# Mutating an antibody Fv against a bacterial S4 domain protein

The target was a bacterial RNA-binding S4 domain-containing protein, possibly a single domain of it. Its binding site lay mostly on strands, where hydrophobic side chains mixed with polar and charged ones, and extended into neighboring loops.

Target sequence: MDLFLKLSRIIKRRTLAKKLCEEGRIKVNNIVARASKNIIPGDIITIEQKNRIRTYCVISIPQKSTKITKNEIAKLLSEEDR

Starting antibody Fv: VH: QVQLVQSGAEVKKPGSSVKVSCKASGGNKRYNIISWVRQAPGQGLEWMGWIIIDAGVKNYAQKFQGRVIITADESSNTAYMELNSLKSEDTAVYYCAKIGYELDKGPGSHITFYLDIWGQGTMVTVSS VL: DIVLTQTPLSLPVSLGDQASISCRSSQSVSEDDYYFPIHWYLQKPGQSPKLLIYKVDSRASGVPDRFSGSGSGTDFTLKISRVEAEDLGVYFCSQRDKGNRWTFGAGTKLELK

Folding the sequences together gives this model.
């Protein structure tokens, strides 16, 4: 999951994504998820950050070696201020 | 708000296929997540699957895996449900419904999904 | 899959009666003890289902305050304080399970005696 969040540009740094997971601030399908959680298309990710809560639906899983030319890796469903 | 208009009633023979359409109009065109639910005569509701129209991501109920094909045409904002190898037990009203969602910002954020707006239903009768 | 069991399956009433409908889940619908994604739909005769109550106790837009929901754990209840003719129909409880699958109760038919 933490790599997915970085590659999708939802979270700038993989280390920050891992820290947010460890703090219980990232849920997959309303369940607090570890940084190592496997993500599949259709999963719903909720991210609690300092100033915002964002919810995404996973569209595709990026590959490390690929040129990421797909326009959407995750779709923003909701963004709320805290 | 959005309205869902479904295709008309159909009479089918066992072993054939049916394709029901669901056109979303009005409201916000983005993030239309359409669910398919059926109701046999005098019976309860049975979920079949969902699709995000503008992304093509979909999920099927296990019972229908391999027999149902859910598709969408983004340009017409229309979802489709095709059910293959029809049996008499597939006689039902088939509904599409737009999935609504709400973020609860209370202790531990939760996103809640519900079937917000329903189409008028499409009767599919499977008879020999 | 999570099974939702509704009782009763048929509820005969007189207009003005209080009505109470039960929905019990076969297992917890959430990891938390304060969040339950249980929803109620009303299907009036000849109509599509319509959202009535979501997330246990939140009324959908335009739903009268004579409808109330309650419950926690695996036991949930829909109450109608005074039944009106427009309330007749079939009531379904619903949940979206941890595997992102929807399930429904079998329905409770609210009908006149």
């Amino acid at each position: 999951m933490d790599l997915f969040l970085k590659l999708s540009r939802i979270i700038k740094r993989r280390t920050l994504a891992k820290k947010l997971c460890e703090e219980g601030r990232i849920k997959v399908n309303n369940i607090v998820a570890r940084a190592s959680k496997n993500i599949i298309p259709g999963d719903i990710i909720t991210i609690e950050q300092k100033n915002r809560i964002r919810t995404y639906c996973v569209i595709s899983i990026p590959q490390k070696s690929t040129k990421i030319t797909k326009n959407e890796i995750a779709k923003l469903l909701s963004e709320e201020d805290r | 708000q959005v309205q869902l208009v479904q295709s008309g009633a159909e009479v089918k023979k066992p072993g054939s296929s049916v394709k029901v359409s669901c056109k979303a109009s009005g409201g916000n065109k983005r993030y239309n997540i359409i669910s398919w639910v059926r109701q046999a005569p005098g019976q309860g509701l049975e979920w079949m699957g969902w699709i995000i129209i503008d992304a093509g991501v979909k999920n099927y109920a296990q019972k229908f895996q391999g027999r149902v094909i859910i598709t969408a045409d983004e340009s017409s904002n229309t979802a489709y449900m095709e059910l293959n190898s029809l049996k008499s037990e597939d006689t039902a009203v088939y509904y599409c419904a737009k999935i609504g969602y709400e973020l609860d910002k209370g202790p531990g954020s939760h996103i809640t999904f519900y079937l917000d707006i329903w189409g008028q239903g499409t009767m599919v009768t499977v008879s020999s | 899959d999570i099974v939702l069991t509704q009782t009763p399956l048929s509820l005969p009433v007189s207009l003005g009666d209080q009505a109470s409908i039960s929905c019990r889940s076969s297992q917890s619908v959430s990891e938390d003890d304060y969040y339950f994604p249980i929803h109620w739909y009303l299907q009036k005769p000849g109509q599509s289902p319509k959202l009535l109550i979501y997330k246990v106790d939140s009324r959908a837009s335009g739903v009268p305050d004579r409808f109330s929901g309650s419950g926690s754990g695996t036991d949930f209840t829909l109450k109608i304080s005074r039944v009106e003719a427009e309330d007749l129909g079939v009531y379904f409880c619903s949940q979206r399970d941890k595997g992102n699958r929807w399930t429904f109760g079998a329905g409770t038919k609210l009908e006149l005696k």

Binder residues are marked HC (heavy chain) or LC (light chain), and unmarked residues belong to the target. Numbering is sequential along each chain and follows no antibody scheme. All structures and binding effects described here were computed, and none was measured.

## The polar edges of the site

Trial 1 introduced HC His110Ser in CDR-H3, where the histidine hydrogen-bonded to target Lys27 and rested against Asn30. When this mutation was modeled, the complex was destabilized, and the starting design was retained. Serine kept both contacts, but HC Ser109 lost its side-chain hold on Glu48 and LC Glu31 left Ile31, while CDR-L3 gained hydrogen bonds to Asn29 and Gly42. The smaller side chain may have let the loops settle less favorably.

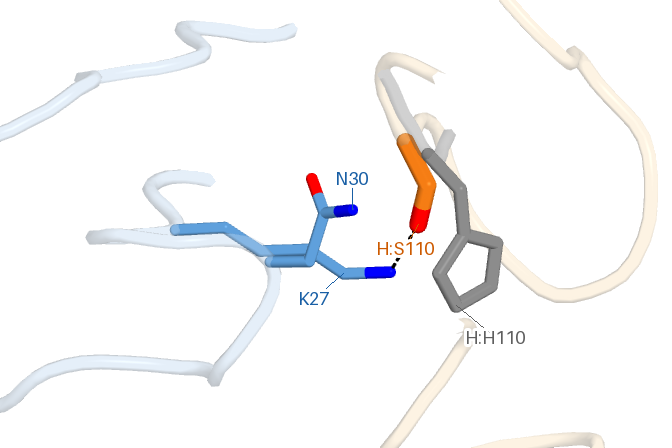
HC His110Ser beside Lys27 and Asn30, with the old side chain gray, the new one orange and target residues blue. Each close-up shows one of several predicted models, with close polar atoms joined by dashes; the text counts only contacts that most of the models share.

Trial 2 combined HC Asp54Val, HC Gly108Tyr and LC Glu31Gln. The aspartate formed a salt bridge with Lys75, the glycine grazed Lys27 and Glu48, and the glutamate lay against Ile31. Adding these mutations was predicted to make binding much weaker, and they were dropped. No reliable pose emerged. Losing the salt bridge or crowding the glycine position could have been responsible, but the effects were not separated.

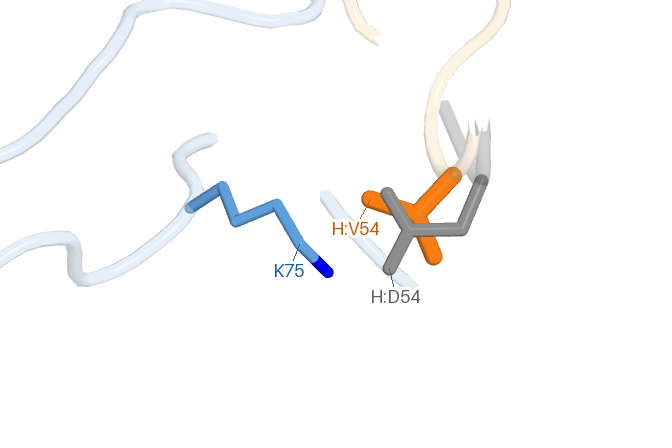
HC Asp54Val near Lys75, with the variant laid onto the earlier design's pose.

Trial 3 made HC Tyr101Phe, HC His110Arg and LC Glu31Asp. The tyrosine packed against Leu77 and hydrogen-bonded to its backbone, the histidine contacted Lys27 and Asn30, and the glutamate touched Ile31. Predicted binding was roughly preserved, and the set was not adopted. Phenylalanine kept the packing without the hydrogen bond, arginine stayed on Asn30 but brought positive charge near Lys27, and aspartate only brushed the Ile31 loop. HC Ser109 also let go of Glu48, suggesting that several polar contacts were dispensable or compensated.

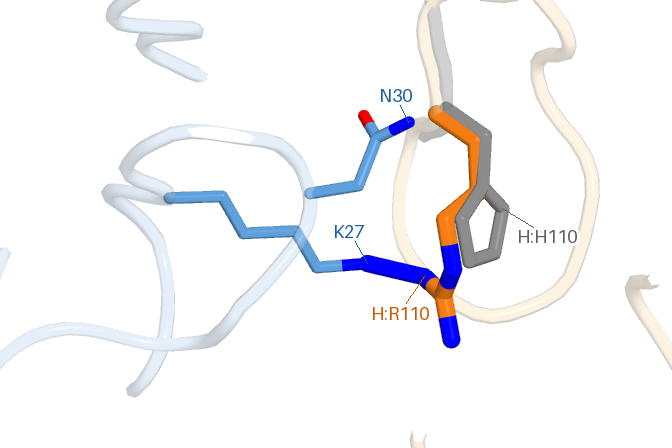
HC His110Arg with target Lys27 and Asn30.

## The hydrophobic strand surface

Trial 4 tested HC Ile111Val. This CDR-H3 isoleucine sat on Thr55, and its backbone hydrogen-bonded to Asn30. The model indicated greatly impaired binding, so isoleucine stayed. The variant could not be placed with confidence. Valine is only one carbon smaller, which suggested that the position depended on a close hydrophobic fit.

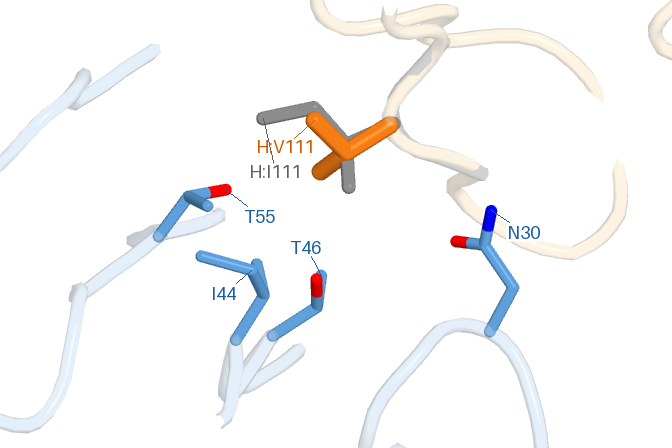
HC Ile111Val among Asn30, Ile44, Thr46 and Thr55.

Trial 5 brought together HC Ala55Met, HC Tyr101Ile and LC Asn100Ser. The alanine touched Ile59, the tyrosine engaged Leu77, and the asparagine hydrogen-bonded to Asn29. Compared with the best design so far, this binder showed a large loss of predicted affinity and was discarded. Its binding geometry was uncertain. Extra bulk near Ile59, removal of the aromatic ring and a shorter reach toward Asn29 were all possible causes.

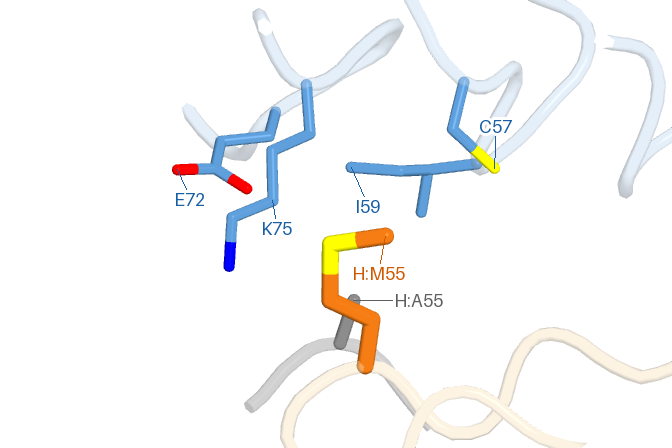
HC Ala55Met with Cys57, Ile59, Glu72 and Lys75.

Trial 6 placed HC Leu103Pro in CDR-H3, where leucine leaned on Ile53 and Glu80. When the substitution was modeled, the complex was destabilized, and leucine was kept. There was no dependable pose to inspect. Proline probably offered less reach toward Ile53, and its ring may have constrained the loop unfavorably.

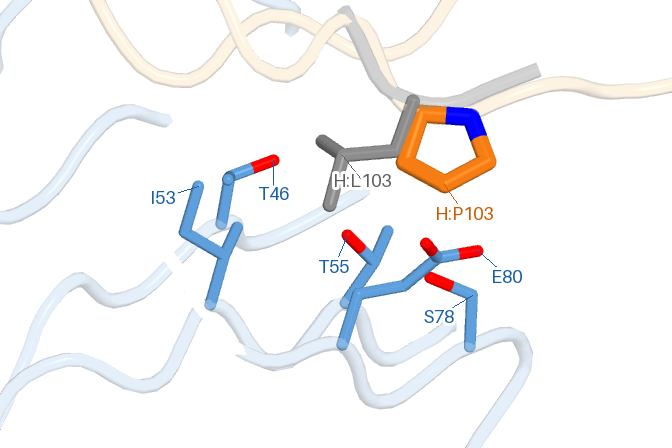
HC Leu103Pro near Ile53, Thr55 and Glu80.

## CDR-L1, CDR-H1 and the rim

Trial 7 reversed a charge with LC Glu31Arg, at the CDR-L1 position that rested on target Ile31. The mutation was expected to make binding weaker and was not kept. Arginine only skimmed Lys27, and HC Ser109 lost Glu48, although HC Gly108, LC Tyr34 and LC Tyr35 gained contacts with Lys27, Ile31 and Asn30, respectively. Positive charge near Lys27 may have encouraged a less favorable arrangement.

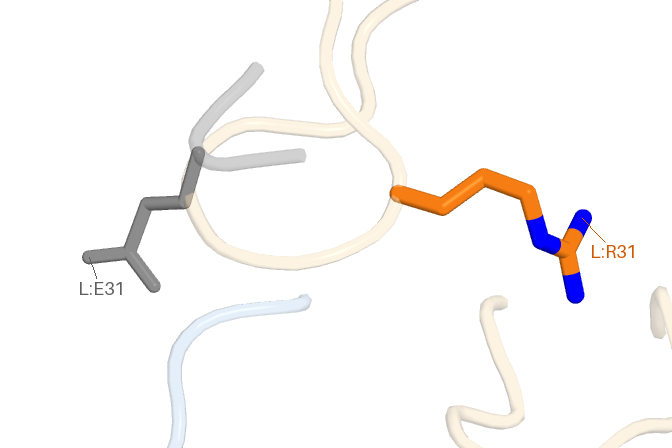
LC Glu31Arg, with the old binder laid onto the new pose and no target residue close enough to draw.

Trial 8 examined HC Tyr31Trp in CDR-H1, whose tyrosine lay against Lys75 and Leu76. Computed binding was essentially preserved, and the starting design remained the reference. The larger ring covered Cys57, Lys75 and Leu77, while HC Ser109 again lost Glu48. Either the new packing offset that loss or the Glu48 contacts mattered little.

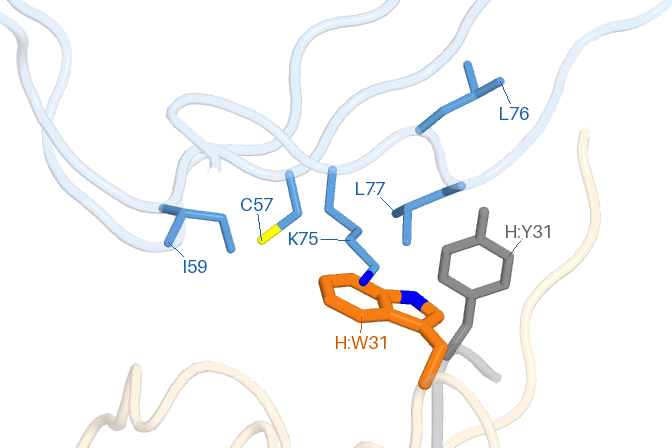
HC Tyr31Trp beside Cys57, Ile59, Lys75, Leu76 and Leu77.

## CDR-H3 and its neighbors

Trial 9 combined HC Asp54Phe, HC Ser109Gly and LC Tyr35Glu. The aspartate paired with Lys75, the serine hydrogen-bonded to Lys27 and Glu48 and touched Ile53, and the tyrosine grazed Asn30. The prediction was severely impaired binding, and the set was rejected. No trustworthy pose was found. As in trial 2, the salt-bridging aspartate had been removed, but a more flexible CDR-H3 or the new LC charge could also have contributed.

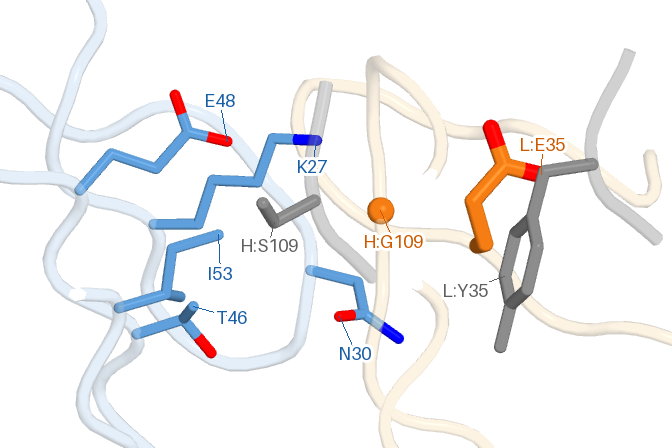
HC Ser109Gly and LC Tyr35Glu near Lys27, Asn30, Glu48 and Ile53, with the variant laid onto the earlier design's pose.

Trial 10 made HC Phe113Trp, enlarging a ring that packed against Ile44 and Leu77. Relative to the best design so far, the variant lost predicted affinity, so phenylalanine stayed. The new contacts could not be assigned reliably. This hydrophobic patch may have had too little room for an indole.

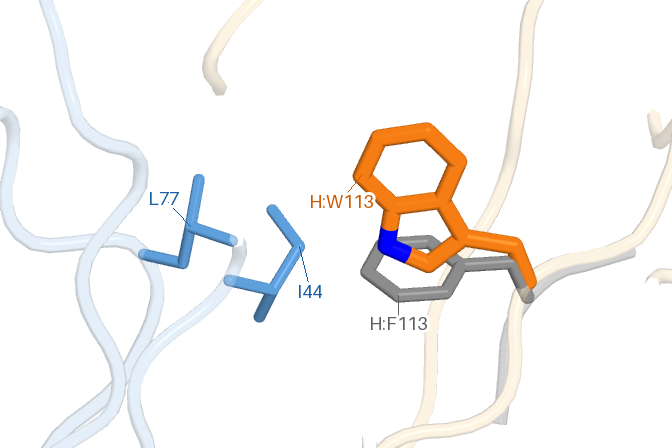
HC Phe113Trp with Ile44 and Leu77.

Trial 11 introduced HC Arg30Asp, HC Ser109Pro and HC His110Phe. The arginine had no persistent target contact, the serine engaged Lys27, Glu48 and Ile53, and the histidine met Lys27 and Asn30. When the three were modeled together, the complex was stabilized, and this became the best design so far.

The aspartate's backbone hydrogen-bonded to Lys75. Proline kept the backbone bond to Lys27 and the packing on Glu48 and Ile53, but gave up the hydrogen bonds to Glu48. Phenylalanine rested on Asn30 without bonding to Lys27. Proline may have stiffened the loop in a suitable shape, phenylalanine may have packed better, and aspartate may have complemented the charge of Lys75, but none could be credited individually.

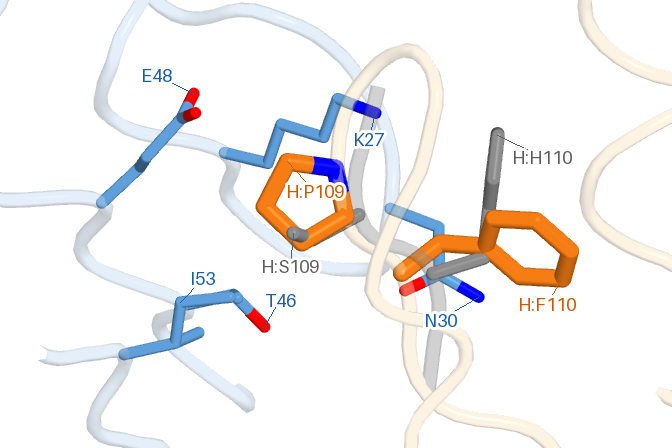
HC Ser109Pro and HC His110Phe with Lys27, Asn30, Thr46, Glu48 and Ile53.

Trial 12 applied HC Lys105Glu to this new design. The lysine lay along Ile53 and Glu80, formed a salt bridge with Glu80 and hydrogen-bonded to the Asp81 backbone. Adding the mutation was predicted to weaken binding greatly, and lysine was retained. The variant had no convincing pose. Repulsion was a likely cause, since a carboxylate now replaced a positive charge beside acidic target residues.

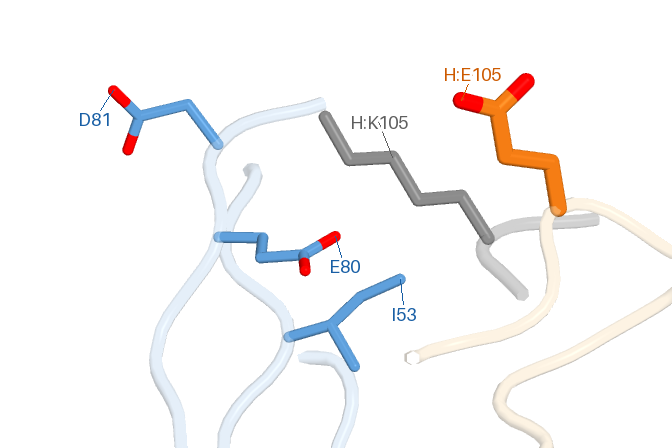
HC Lys105Glu beside Ile53, Glu80 and Asp81.

Trial 13 tested HC Ile111Thr, at the residue that packed on Thr55 and bonded to Asn30 through its backbone. Modeled binding was impaired, and the mutation was dropped. Threonine kept those contacts and added hydrogen bonds to Thr46 and Thr55. Elsewhere LC Tyr34 reached Ile31, but the bonds from HC Asp30 to Lys75 and from LC Asn100 to Asn29 disappeared. Together with the valine result, this suggested that isoleucine's full nonpolar bulk mattered more than extra hydrogen bonds.

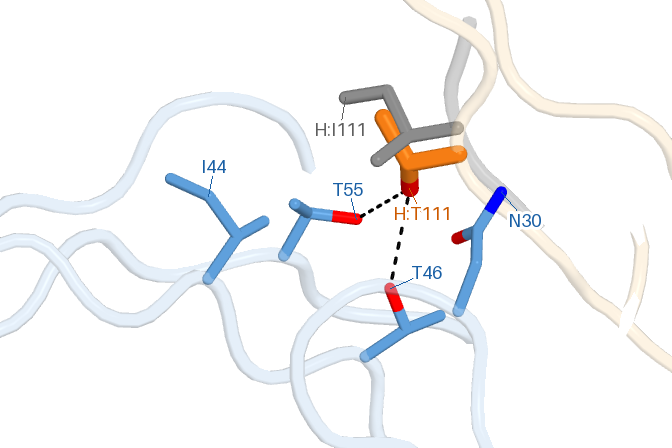
HC Ile111Thr among Asn30, Ile44, Thr46 and Thr55.

Trial 14 made LC Phe36Leu in CDR-L1, where the ring touched Ile31 in the best design so far. The model indicated about the same binding, and the change was not carried forward. Leucine made no lasting target contact, so this packing probably contributed little.

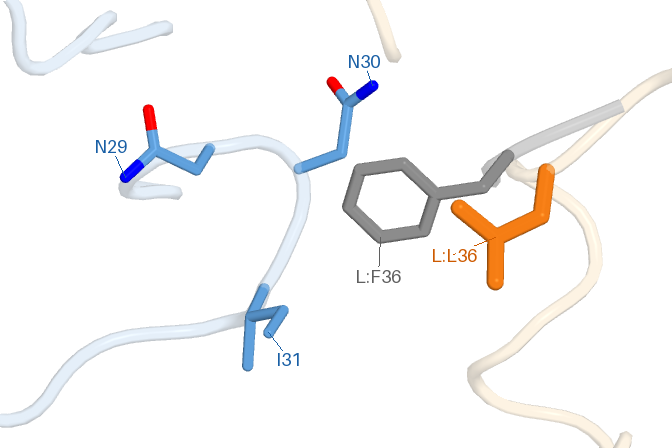
LC Phe36Leu near Asn29, Asn30 and Ile31.

Trial 15 combined HC Lys105Asn, HC Gly108Asp and HC Phe113Met. The lysine engaged Ile53, Glu80 and Asp81, the glycine's backbone bonded to Lys27, and the phenylalanine covered Ile44 and Leu77. Against the best design so far, predicted affinity fell sharply, and the set was discarded. The complex could not be modeled confidently. Loss of the positive charge, of glycine's backbone freedom or of the ring's fit could each have played a part.

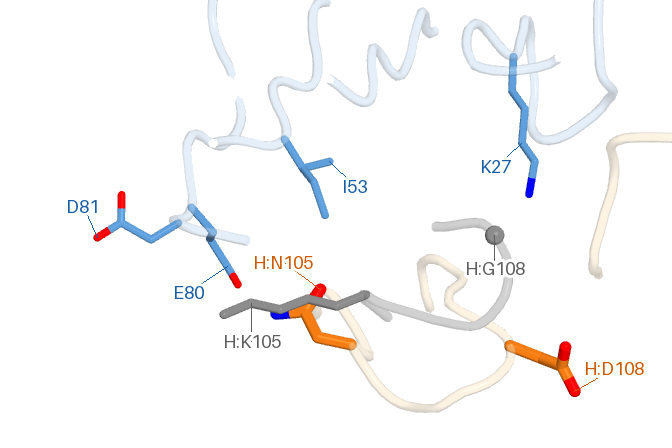
HC Lys105Asn and HC Gly108Asp near Lys27, Ile53, Glu80 and Asp81, with the variant laid onto the earlier design's pose.

## CDR-H1 and CDR-H2 near Cys57 and Lys75

Trial 16 introduced HC Ile33Phe at a CDR-H1 position with no persistent target contact. When it was modeled, the complex was stabilized, and the variant became the best design so far. Phenylalanine had no steady contact either, so the contacts did not explain the gain. Support for neighboring binder loops was one possibility.

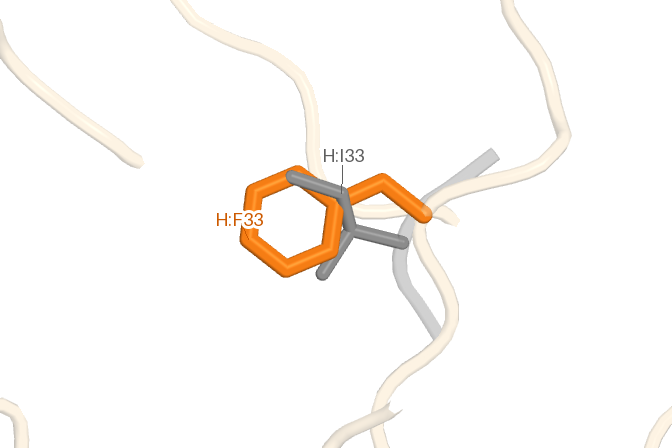
HC Ile33Phe, with no target residue close enough to draw.

Trial 17 tested HC Tyr31Asn, where the tyrosine by now no longer touched the target consistently. The mutation was expected to make binding little different and was not adopted. Asparagine only brushed Lys75 and Leu76. Considered alongside the tryptophan result, this pointed to a tolerant position.

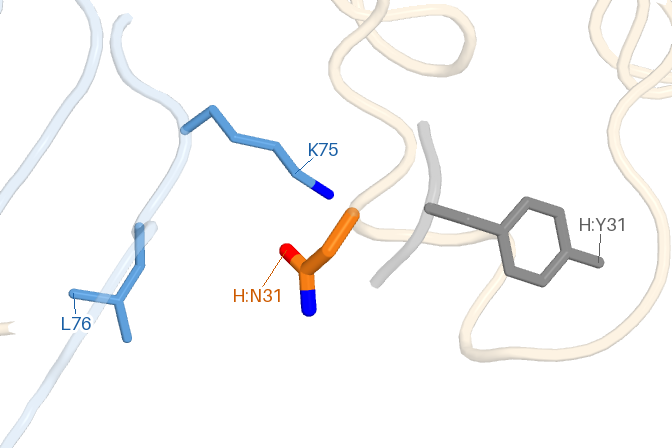
HC Tyr31Asn near Lys75 and Leu76, with the old binder laid onto the new pose.

Trial 18 joined HC Tyr31Asn with HC Ile52Phe and LC Asp32Glu. Of the old residues, only the isoleucine had a steady contact, with Cys57. Predicted binding was approximately preserved, and the set was not kept. Asparagine hydrogen-bonded to Lys75 and the Leu76 backbone and touched Leu77, phenylalanine spanned Cys57, Ile59 and Lys75, and glutamate remained unengaged. HC Phe33 reached Cys57 and Leu77, and HC Phe110 reached Lys27. However, HC Lys105 left Ile53, HC Phe113 left Leu77 and LC Glu31 left Ile31, so gains and losses may have canceled.

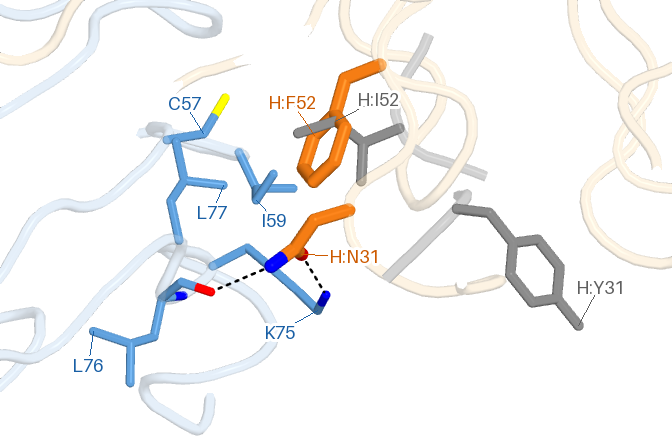
HC Ile52Phe and HC Tyr31Asn with Cys57, Ile59, Lys75, Leu76 and Leu77.

## The interface as a whole

The best design overall came from trial 16 and carried HC Arg30Asp, HC Ile33Phe, HC Ser109Pro and HC His110Phe. Its predicted binding was far better than that of the starting design, with moderate confidence in the modeled interface.

Final sequence: VH: QVQLVQSGAEVKKPGSSVKVSCKASGGNKDYNFISWVRQAPGQGLEWMGWIIIDAGVKNYAQKFQGRVIITADESSNTAYMELNSLKSEDTAVYYCAKIGYELDKGPGPFITFYLDIWGQGTMVTVSS VL: DIVLTQTPLSLPVSLGDQASISCRSSQSVSEDDYYFPIHWYLQKPGQSPKLLIYKVDSRASGVPDRFSGSGSGTDFTLKISRVEAEDLGVYFCSQRDKGNRWTFGAGTKLELK

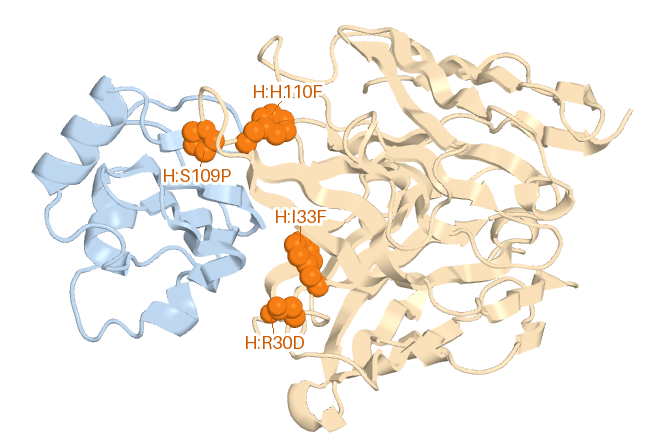
The whole final complex, with the target pale blue, the binder pale orange and side chains that differ from the start as orange spheres.

The predictions favored a CDR-H3 with closely fitted hydrophobic side chains: HC Leu103 on Ile53, HC Ile111 on Thr55, and HC Phe113 on Ile44 and Leu77. They also favored a positive HC Lys105 beside Glu80 and Asp81. An acidic HC Asp54 opposite Lys75 and an aromatic ring at HC 101 appeared worth keeping, although that evidence came only from combined mutations.

The computed gains came from HC Pro109, HC Phe110 and HC Asp30 as a group, and from HC Phe33 alone, apparently indirectly. HC 31 and LC 36 tolerated the replacements tried, and added contacts did not by themselves mean tighter predicted binding. The models argued against a smaller or polar residue at HC 111, proline at HC 103, tryptophan at HC 113, serine at HC 110, and charge reversal at HC 105 or LC 31.